# Editing an antibody Fv against a pyridoxamine 5'-phosphate oxidase domain protein

The starting design is an antibody Fv that sits across a largely helical patch on its target, a pyridoxamine 5'-phosphate oxidase N-terminal domain-containing protein. All structures and binding effects here are computed; none are measured.

Target: MDAWTALGEGKYLLVTTFKRDGTPVATPVWVAVDGTDLVFWTVRDSWKVKRLRRDPRVEVGPSDLRGNPLGPSTAARARLLDDPTSERVRRLIQRKYGILGRLTIGGSRLRRGTKGTIGVAISQDPPPA

Starting design: VH: QVQLVQSGAEVKKPGASVKVSCKASGYTSTLLGNHWVRQAPGQGLEWMGWIIPAYGLTNYAQKVQGRVTMTADTSTSTAYMDLRSLRSDDTAVYYCAREIFPSAMSVWGQGTTVTVSS VL: DIVMTQTPLSLSVTPGQPASISCKSSQSLLDIGGDTSLYWYLQKPGQPPQLLIYEVSNRASGVPDRFSGSGSGTDFTLKISRVEAEDVGIYYCMQNLNLVLTFGQGTKVEIK

Co-folded model of the target and the binder:
């Protein structure tokens, strides 16, 4: 298993997004592997999503629950997913995190509706041609 | 491969308590649920509740609410089910089962026979 | 609690013949997100239950393709295309819609 796939199989992924002035903001997220991508699910109306709409650059690394890094970070690129793909990501996350996943996702849907959240895919750089 | 090994058979009198253990090997996530299911002789399966070991978060079946306590020791990968005020109709095989993709109950222990007789 | 009703409760099958088990829930098992938390388990004689089918129609790892699940809403079916001697046991449907789990009564399958 390569280092990239191992990031998606851990408990938490530390995702660093960047403010306009370049200030890094690291947040721990629940993560799953989706083919060659790492995917996570998050609140659509959140600062990390606003940052990603402007700047798709991220750094990712393994994390504990509190956001303490457990290893080195790797540069990557994120993209916000459409509604059908976001639903597929939600299912991946829910299946990986079981009861807690269902409680967290269910609670979010009661508060925000199904469109109040969004999936995010994180890709390694494309391989050279 | 995850395996669940439960404690041995118990014979109890009405009014006593029993505590069944379930030790996981090869399984490391404390964020996934541990379920308890019982089966009285000649009867179907009856879900009793679940625990999330990392937080001690529990949810119990209504029939056993107030008489059951589920706990977990994350340092030993062991879950426990304590059933109090035993009655003869608590005679059953008690199973633990772990939440591992793709189901809430994908891996099951061997079962623990609890006999409650006067 | 969601009541799960299986029919038949007992089934005697000639080897190589098909078998079909119905499971009906007291309410729809389709959640807001479009997931249906309906599962099938087999308990062979003297063994703990084992997962056969998850989320209506997906076979668990190692389960032969003669087993198939179908259904939606409140009505679900497990089919065995050709019953073999090793398929003897009690089949249970189970729901996990609201994290309060319930099983059907079980369907005993035996070879005649």
């Amino acid at each position: 298993m390569d280092a990239w796939t191992a990031l998606g199989e851990g408990k938490y992924l530390l995702v660093t997004t960047f403010k306009r002035d370049g200030t890094p903001v690291a947040t721990p997220v629940w993560v799953a592997v989706d083919g060659t991508d790492l995917v996570f699910w998050t609140v659509r109306d959140s600062w990390k999503v606003k940052r990603l709409r402007r700047d798709p650059r991220v750094e990712v690394g393994p994390s504990d629950l509190r956001g303490n890094p457990l290893g080195p970070s790797t540069a990557a690129r994120a993209r916000l997913l459409d509604d059908p793909t976001s639903e597929r990501v939600r299912r991946l996350i829910q299946r990986k995190y079981g009861i807690l996943g269902r409680l967290t996702i269910g609670g979010s849907r009661l508060r925000r509706g199904t469109k109040g959240t969004i999936g995010v895919a994180i890709s390694q750089d494309p391989p050279p041609a | 491969q995850v395996q669940l090994v439960q404690s041995g058979a118990e014979v109890k009198k009405p009014g006593a308590s029993v505590k069944v253990s379930c030790k996981a090997s090869g399984y490391t996530s404390t964020l996934l649920g541990n379920h308890w299911v019982r089966q009285a002789p000649g009867q179907g399966l009856e879900w009793m509740g679940w625990i999330i070991p990392a937080y001690g978060l529990t949810n119990y079946a209504q029939k056993v609410q107030g008489r059951v306590t589920m706990t977990a020791d994350t340092s030993t990968s062991t879950a426990y089910m304590d059933l109090r005020s035993l009655r003869s109709d608590d005679t059953a095989v008690y199973y633990c089962a772990r939440e591992i993709f793709p189901s809430a109950m994908s891996v099951w222990g061997q079962g623990t026979t609890v006999t409650v007789s006067s | 609690d969601i009541v799960m009703t299986q029919t038949p409760l007992s089934l005697s099958v000639t080897p190589g013949q098909p078998a079909s088990i119905s499971c009906k829930s007291s309410q729809s098992l389709l959640d807001i997100g479009g997931d249906t938390s309906l599962y099938w388990y087999l308990q062979k004689p003297g063994q703990p239950p084992q997962l056969l089918i998850y989320e209506v129609s997906n076979r668990a790892s190692g389960v032969p393709d003669r087993f198939s699940g179908s259904g939606s809403g409140t009505d679900f079916t497990l089919k065995i295309s050709r019953v073999e001697a090793e398929d003897v046991g009690i089949y249970y449907c189970m729901q996990n819609l609201n994290l309060v789990l319930t099983f059907g009564q079980g369907t005993k399958v035996e070879i005649k």

Numbering is sequential along each chain. Binder residues are marked VH or VL, and unmarked residues belong to the target.

VH covers the target's Tyr12 and the stretch from Tyr97 through Leu100. VL forms salt bridges with Arg90, Arg91 and Arg95, and its third loop meets Ile99, Arg102 and Leu103.

## Trial 1: VH Gly33 to Ile, VL Gly33 to His, VL Gly34 to Gln

VH Gly33 grazes Ile99, VL Gly34 grazes Arg91, and the VL Gly33 backbone hydrogen-bonds to Arg90 and Arg91. Given these edits, the model expects greatly diminished binding. No reliable pose emerges. Large side chains may crowd the interface, but no single edit can be blamed.

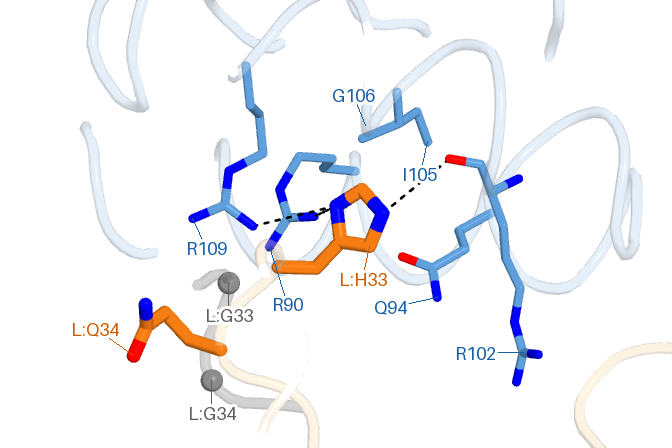
VL Gly33 to His and VL Gly34 to Gln, with old residues gray, new ones orange, and target residues including Arg90, Gln94 and Arg109 blue. Throughout, dashed lines are the polar contacts of just the one model drawn; the text counts only contacts that most of the models share.

## Trial 2: VL Glu55 to Trp

VL Glu55 forms a salt bridge with Arg95. Against the target, this variant shows a predicted gain in affinity and becomes the running best. The tryptophan lies against Arg95, suggesting that a broad aromatic face suits this arginine better than an opposite charge does here. Elsewhere, VH gains contacts with Lys11, Tyr12 and Tyr97, while VL loses its bonds to Arg90.

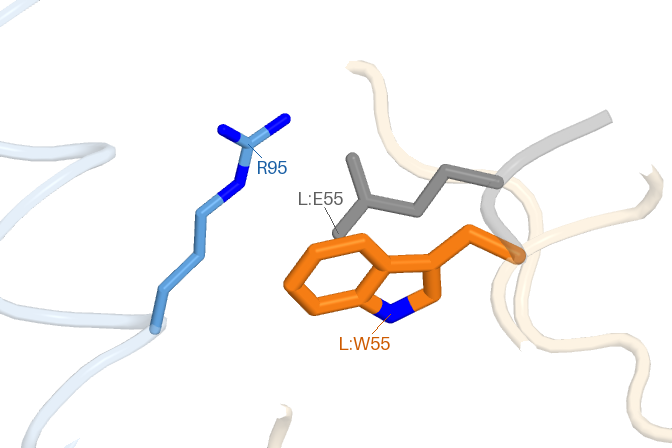
VL Glu55 to Trp, beside target Arg95.

## Trial 3: VH Leu32 to Ala, VH His35 to Tyr

VH Leu32 rests on Tyr97, and VH His35 just reaches Ile99. Once edited, the binder is expected to grip more loosely than the running best. The tyrosine packs against Ile99, but the alanine holds nothing, and VH Leu31 loses Lys11 and Tyr97. Uncovering Tyr97 may cost more than the new packing returns.

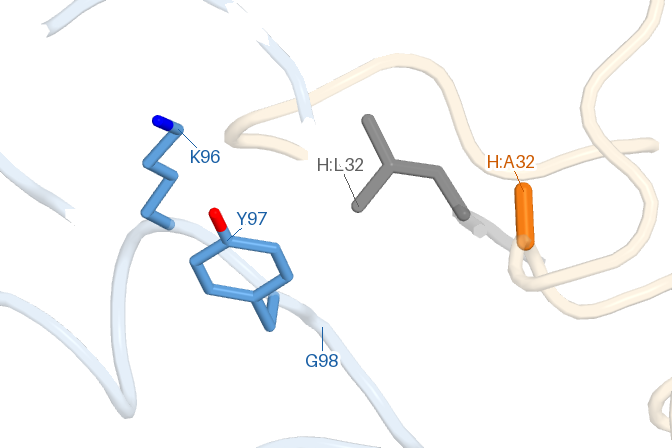
VH Leu32 to Ala, with target Lys96, Tyr97 and Gly98.

## Trial 4: VH Pro102 to Ser

VH Pro102, in CDR-H3, has no lasting target contact. With serine, the binder is predicted to bind about as before, so the running best stands. A backbone-to-backbone hydrogen bond forms with Arg95, its benefit perhaps offset by a more flexible loop.

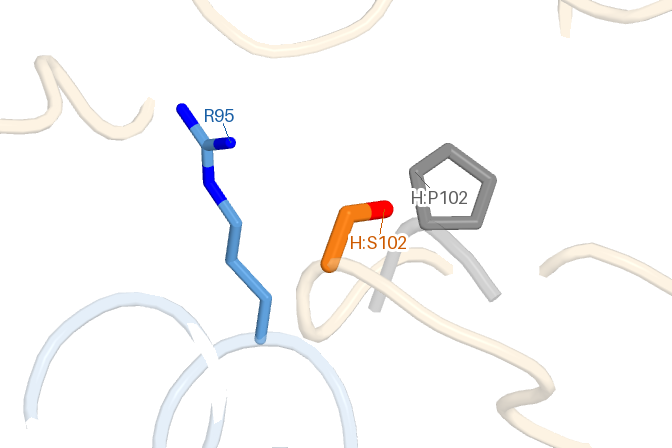
VH Pro102 to Ser, near target Arg95.

## Trial 5: VH Trp50 to Met, VH Phe101 to Tyr, VL Ser37 to Asp

VH Trp50 presses on Ile99, while VH Phe101 brushes Arg95 and VL Ser37 brushes Arg102. Modeling suggests that the binder loses much of its affinity. It has no dependable pose to inspect, though removing the large ring beside Ile99 is one plausible cause.

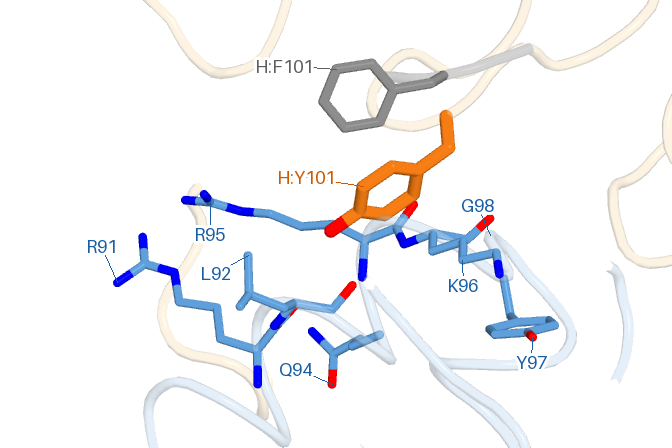
VH Phe101 to Tyr, laid onto the earlier design's pose, near target Gln94, Arg95 and Lys96.

## Trial 6: VL Ile32 to Ser

VL Ile32, in CDR-L1, leans on Arg109. After the edit, the modeled complex stays about as strong, and the running best is unchanged. Serine only skims Glu87, Gln94 and Arg109, so the isoleucine's packing probably contributes little.

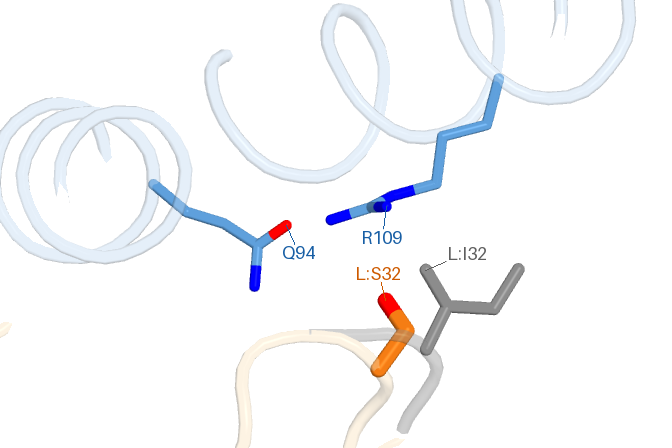
VL Ile32 to Ser, with target Gln94 and Arg109.

## Trial 7: VH Trp50 to Asp, VL Asp35 to Ser

VH Trp50 covers Ile99, and VL Asp35 forms salt bridges with Arg91 and Arg95. Given both edits, the model expects far weaker binding and cannot place the binder with confidence. A charge beside hydrophobic Ile99 and a missing charge beside the arginines could each hurt.

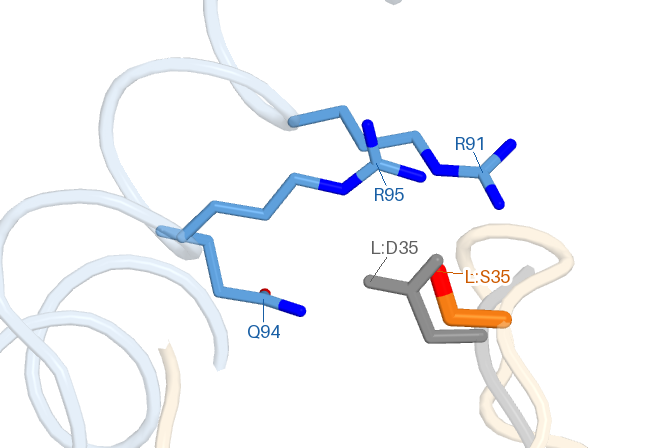
VL Asp35 to Ser, laid onto the earlier design's pose, with target Arg91, Gln94 and Arg95.

## Trial 8: VH Gly33 to Lys, VL Asp35 to Thr, VL Leu99 to His

VH Gly33 borders Ile99, VL Asp35 pairs with Arg91 and Arg95, and VL Leu99 sits against Ile99 and Leu103. This variant shows a large predicted loss in affinity. Its pose is uncertain, but polar side chains probably suit the hydrophobic patch poorly, and threonine cannot form salt bridges.

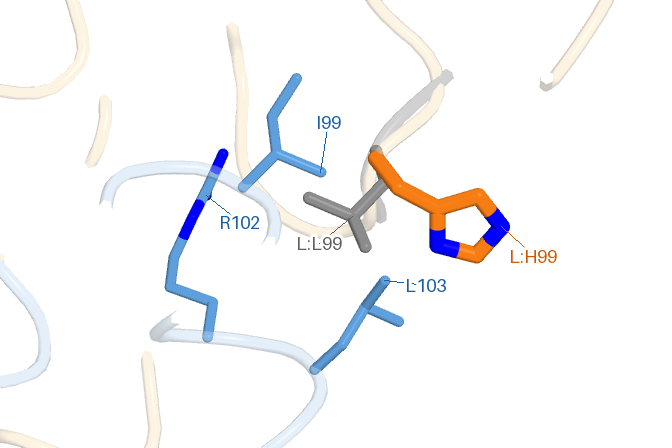
VL Leu99 to His, laid onto the earlier design's pose, with target Ile99, Arg102 and Leu103.

## Trial 9: VH Tyr55 to Phe, VL Ser37 to Tyr

VH Tyr55 hydrogen-bonds to Tyr12 and rests on Leu100; VL Ser37 scarcely reaches Arg102. Once both edits are made, the binder is expected to grip far more tightly, and it becomes the running best. The phenylalanine gives up the hydrogen bond and nestles against Leu65 and Leu100. VL Tyr37 lies along Arg102 and hydrogen-bonds to Gln94. Either better hydrophobic matching or fuller cover of Arg102 could explain the result.

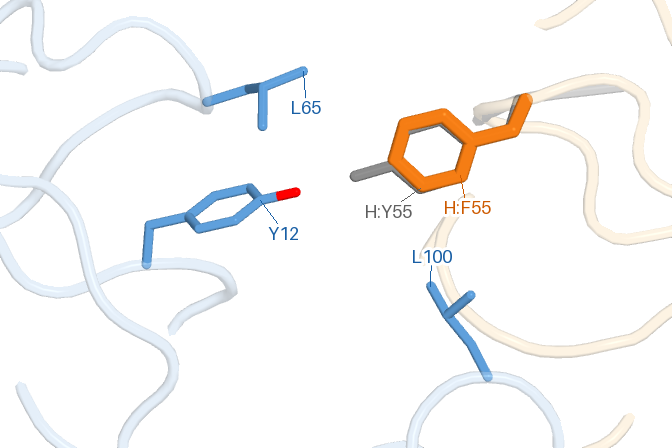
VH Tyr55 to Phe, with target Tyr12, Leu65 and Leu100.

## Trial 10: VH Trp50 to Phe, VL Leu97 to Glu

VH Trp50 now spans Ile99 and Leu103, and the VL Leu97 backbone hydrogen-bonds to Arg102. The edited binder is predicted to bind less readily. The backbone bond survives, but the smaller ring reaches only Ile99, and VL Asp31 loses a hydrogen bond to Gln94. Reduced cover of Leu103 is a likely contributor.

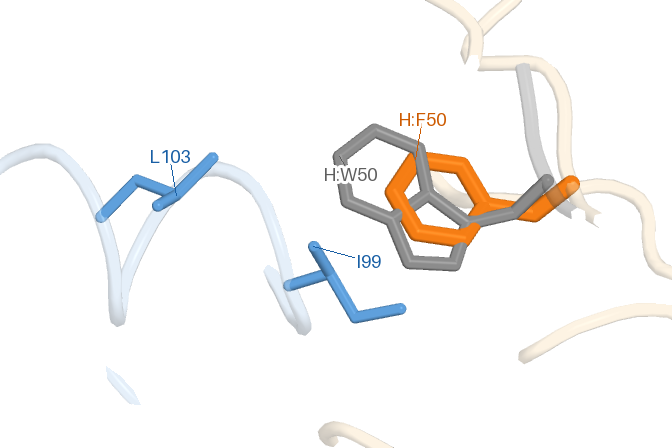
VH Trp50 to Phe, with target Ile99 and Leu103.

## Trial 11: VH Gly33 to Ala, VH Pro102 to Ser, VL Leu99 to Phe

Neither VH residue holds a stable contact, while VL Leu99 meets Ile99, Arg102 and Leu103. Modeling suggests that the binder gains affinity, and all three edits carry forward. The phenylalanine keeps the same partners, the alanine grazes Ile99, and the serine again bonds to the Arg95 backbone. Serine alone changed little earlier, so fuller packing around Ile99 is the likelier explanation, although VH Ile52 and VH Glu99 stop packing there.

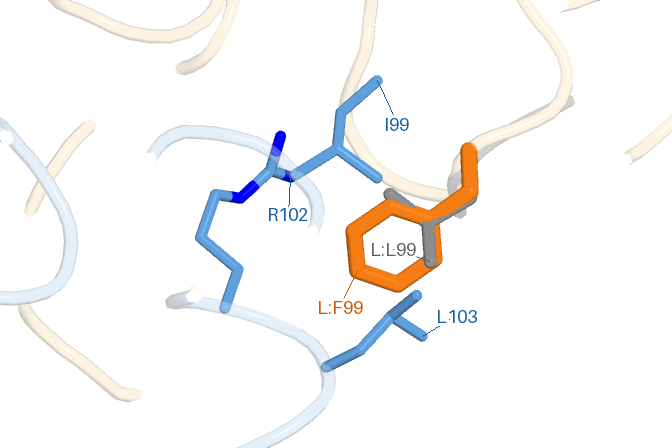
VL Leu99 to Phe, with target Ile99, Arg102 and Leu103.

## Trial 12: VH Leu31 to Ile, VH Trp50 to Phe

VH Leu31 contacts Lys11, Tyr12, Tyr97 and Leu100; VH Trp50 covers Ile99 and Leu103. Owing to these edits, the modeled complex weakens. The isoleucine trades Lys11 for Trp30, and the phenylalanine again misses Leu103. That repetition suggests the larger ring matters, though this edit is never tested alone.

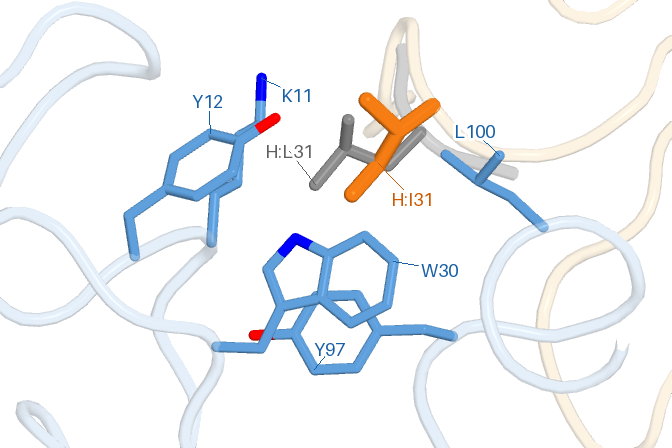
VH Leu31 to Ile, with target Lys11, Tyr12, Trp30, Tyr97 and Leu100.

## Trial 13: VL Gly33 to Asn

VL Gly33 hydrogen-bonds to Arg91 through its backbone. Once edited, the binder is expected to grip about as tightly as the running best, which stays in place. Asparagine keeps that bond and adds packing against Gln94, apparently to little effect.

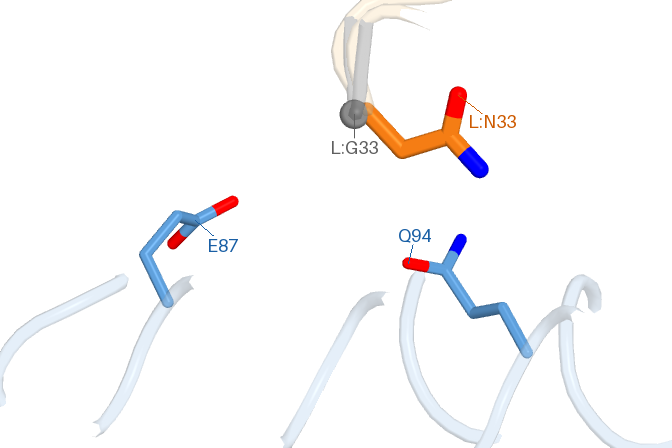
VL Gly33 to Asn, near target Glu87 and Gln94.

## Trial 14: VH Ser103 to Tyr

VH Ser103 hydrogen-bonds to Arg102. With tyrosine, the binder is predicted to bind less readily. The new residue finds no steady partner, probably because its hydroxyl sits too far out to replace the serine's bond.

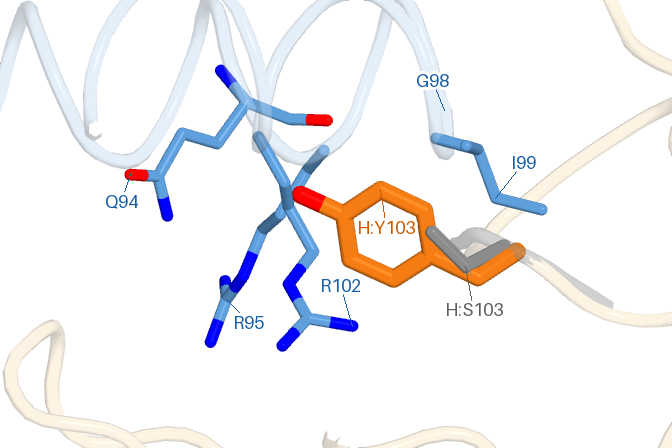
VH Ser103 to Tyr, near target Gln94, Arg95 and Arg102.

## Trial 15: VH Glu99 to Lys, VL Asp35 to Pro, VL Leu97 to Asp

VH Glu99 rests on Gly98 and hydrogen-bonds to the Ile99 backbone. VL Asp35 pairs with Arg95, and the VL Leu97 backbone bonds to Arg102. Modeling suggests a large loss of affinity, with no trustworthy pose. Replacing two acids that engage this arginine-rich surface, one with a positive charge, may be responsible.

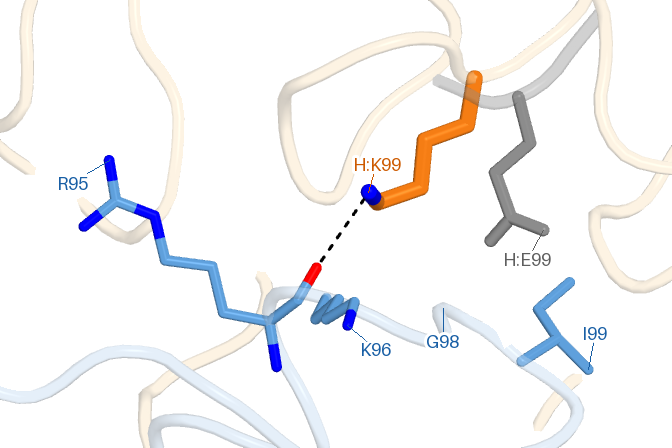
VH Glu99 to Lys, with target Arg95, Lys96, Gly98 and Ile99.

## What this target wants from a binder

The best design comes from trial 11 and is predicted to bind far better than the start. It carries VH Gly33 to Ala, VH Tyr55 to Phe, VH Pro102 to Ser, VL Ser37 to Tyr, VL Glu55 to Trp and VL Leu99 to Phe.

Final design: VH: QVQLVQSGAEVKKPGASVKVSCKASGYTSTLLANHWVRQAPGQGLEWMGWIIPAFGLTNYAQKVQGRVTMTADTSTSTAYMDLRSLRSDDTAVYYCAREIFSSAMSVWGQGTTVTVSS VL: DIVMTQTPLSLSVTPGQPASISCKSSQSLLDIGGDTYLYWYLQKPGQPPQLLIYWVSNRASGVPDRFSGSGSGTDFTLKISRVEAEDVGIYYCMQNLNFVLTFGQGTKVEIK

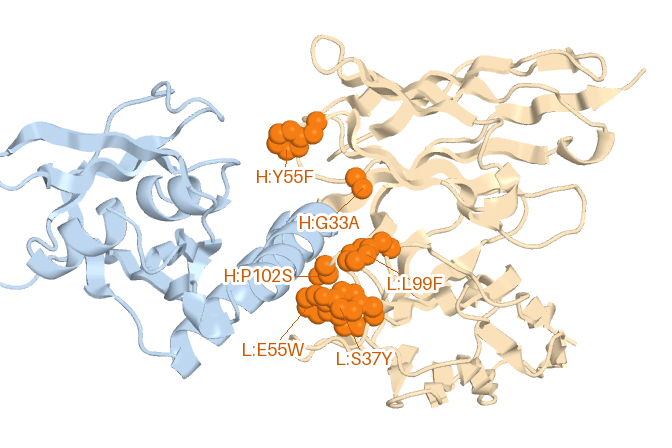
The final complex, with the target pale blue, the binder pale orange, and side chains that differ from the start as orange spheres.

The predictions favor generous hydrophobic cover of the target: VH Trp50 and VL Phe99 on Ile99 and Leu103, VH Phe55 on Leu100, and VH Leu31 and VH Leu32 on Tyr97. VH Glu99 adds a hydrogen bond to the Ile99 backbone.

At the arginines, they favor aromatic faces backed by polar partners. Arg95 takes VL Trp55 and the acidic VL Asp35. Arg102 takes VL Tyr37, the small VH Ser103, and backbone bonds from VL Asn96 and VL Leu97.

They argue against bulk at VH position 103. With less certainty, since these edits came in groups, they also discourage shrinking VH Trp50 or VH Leu32, placing large residues at VH position 33, putting polar side chains against the hydrophobic patch, and removing the acids VH Glu99 and VL Asp35.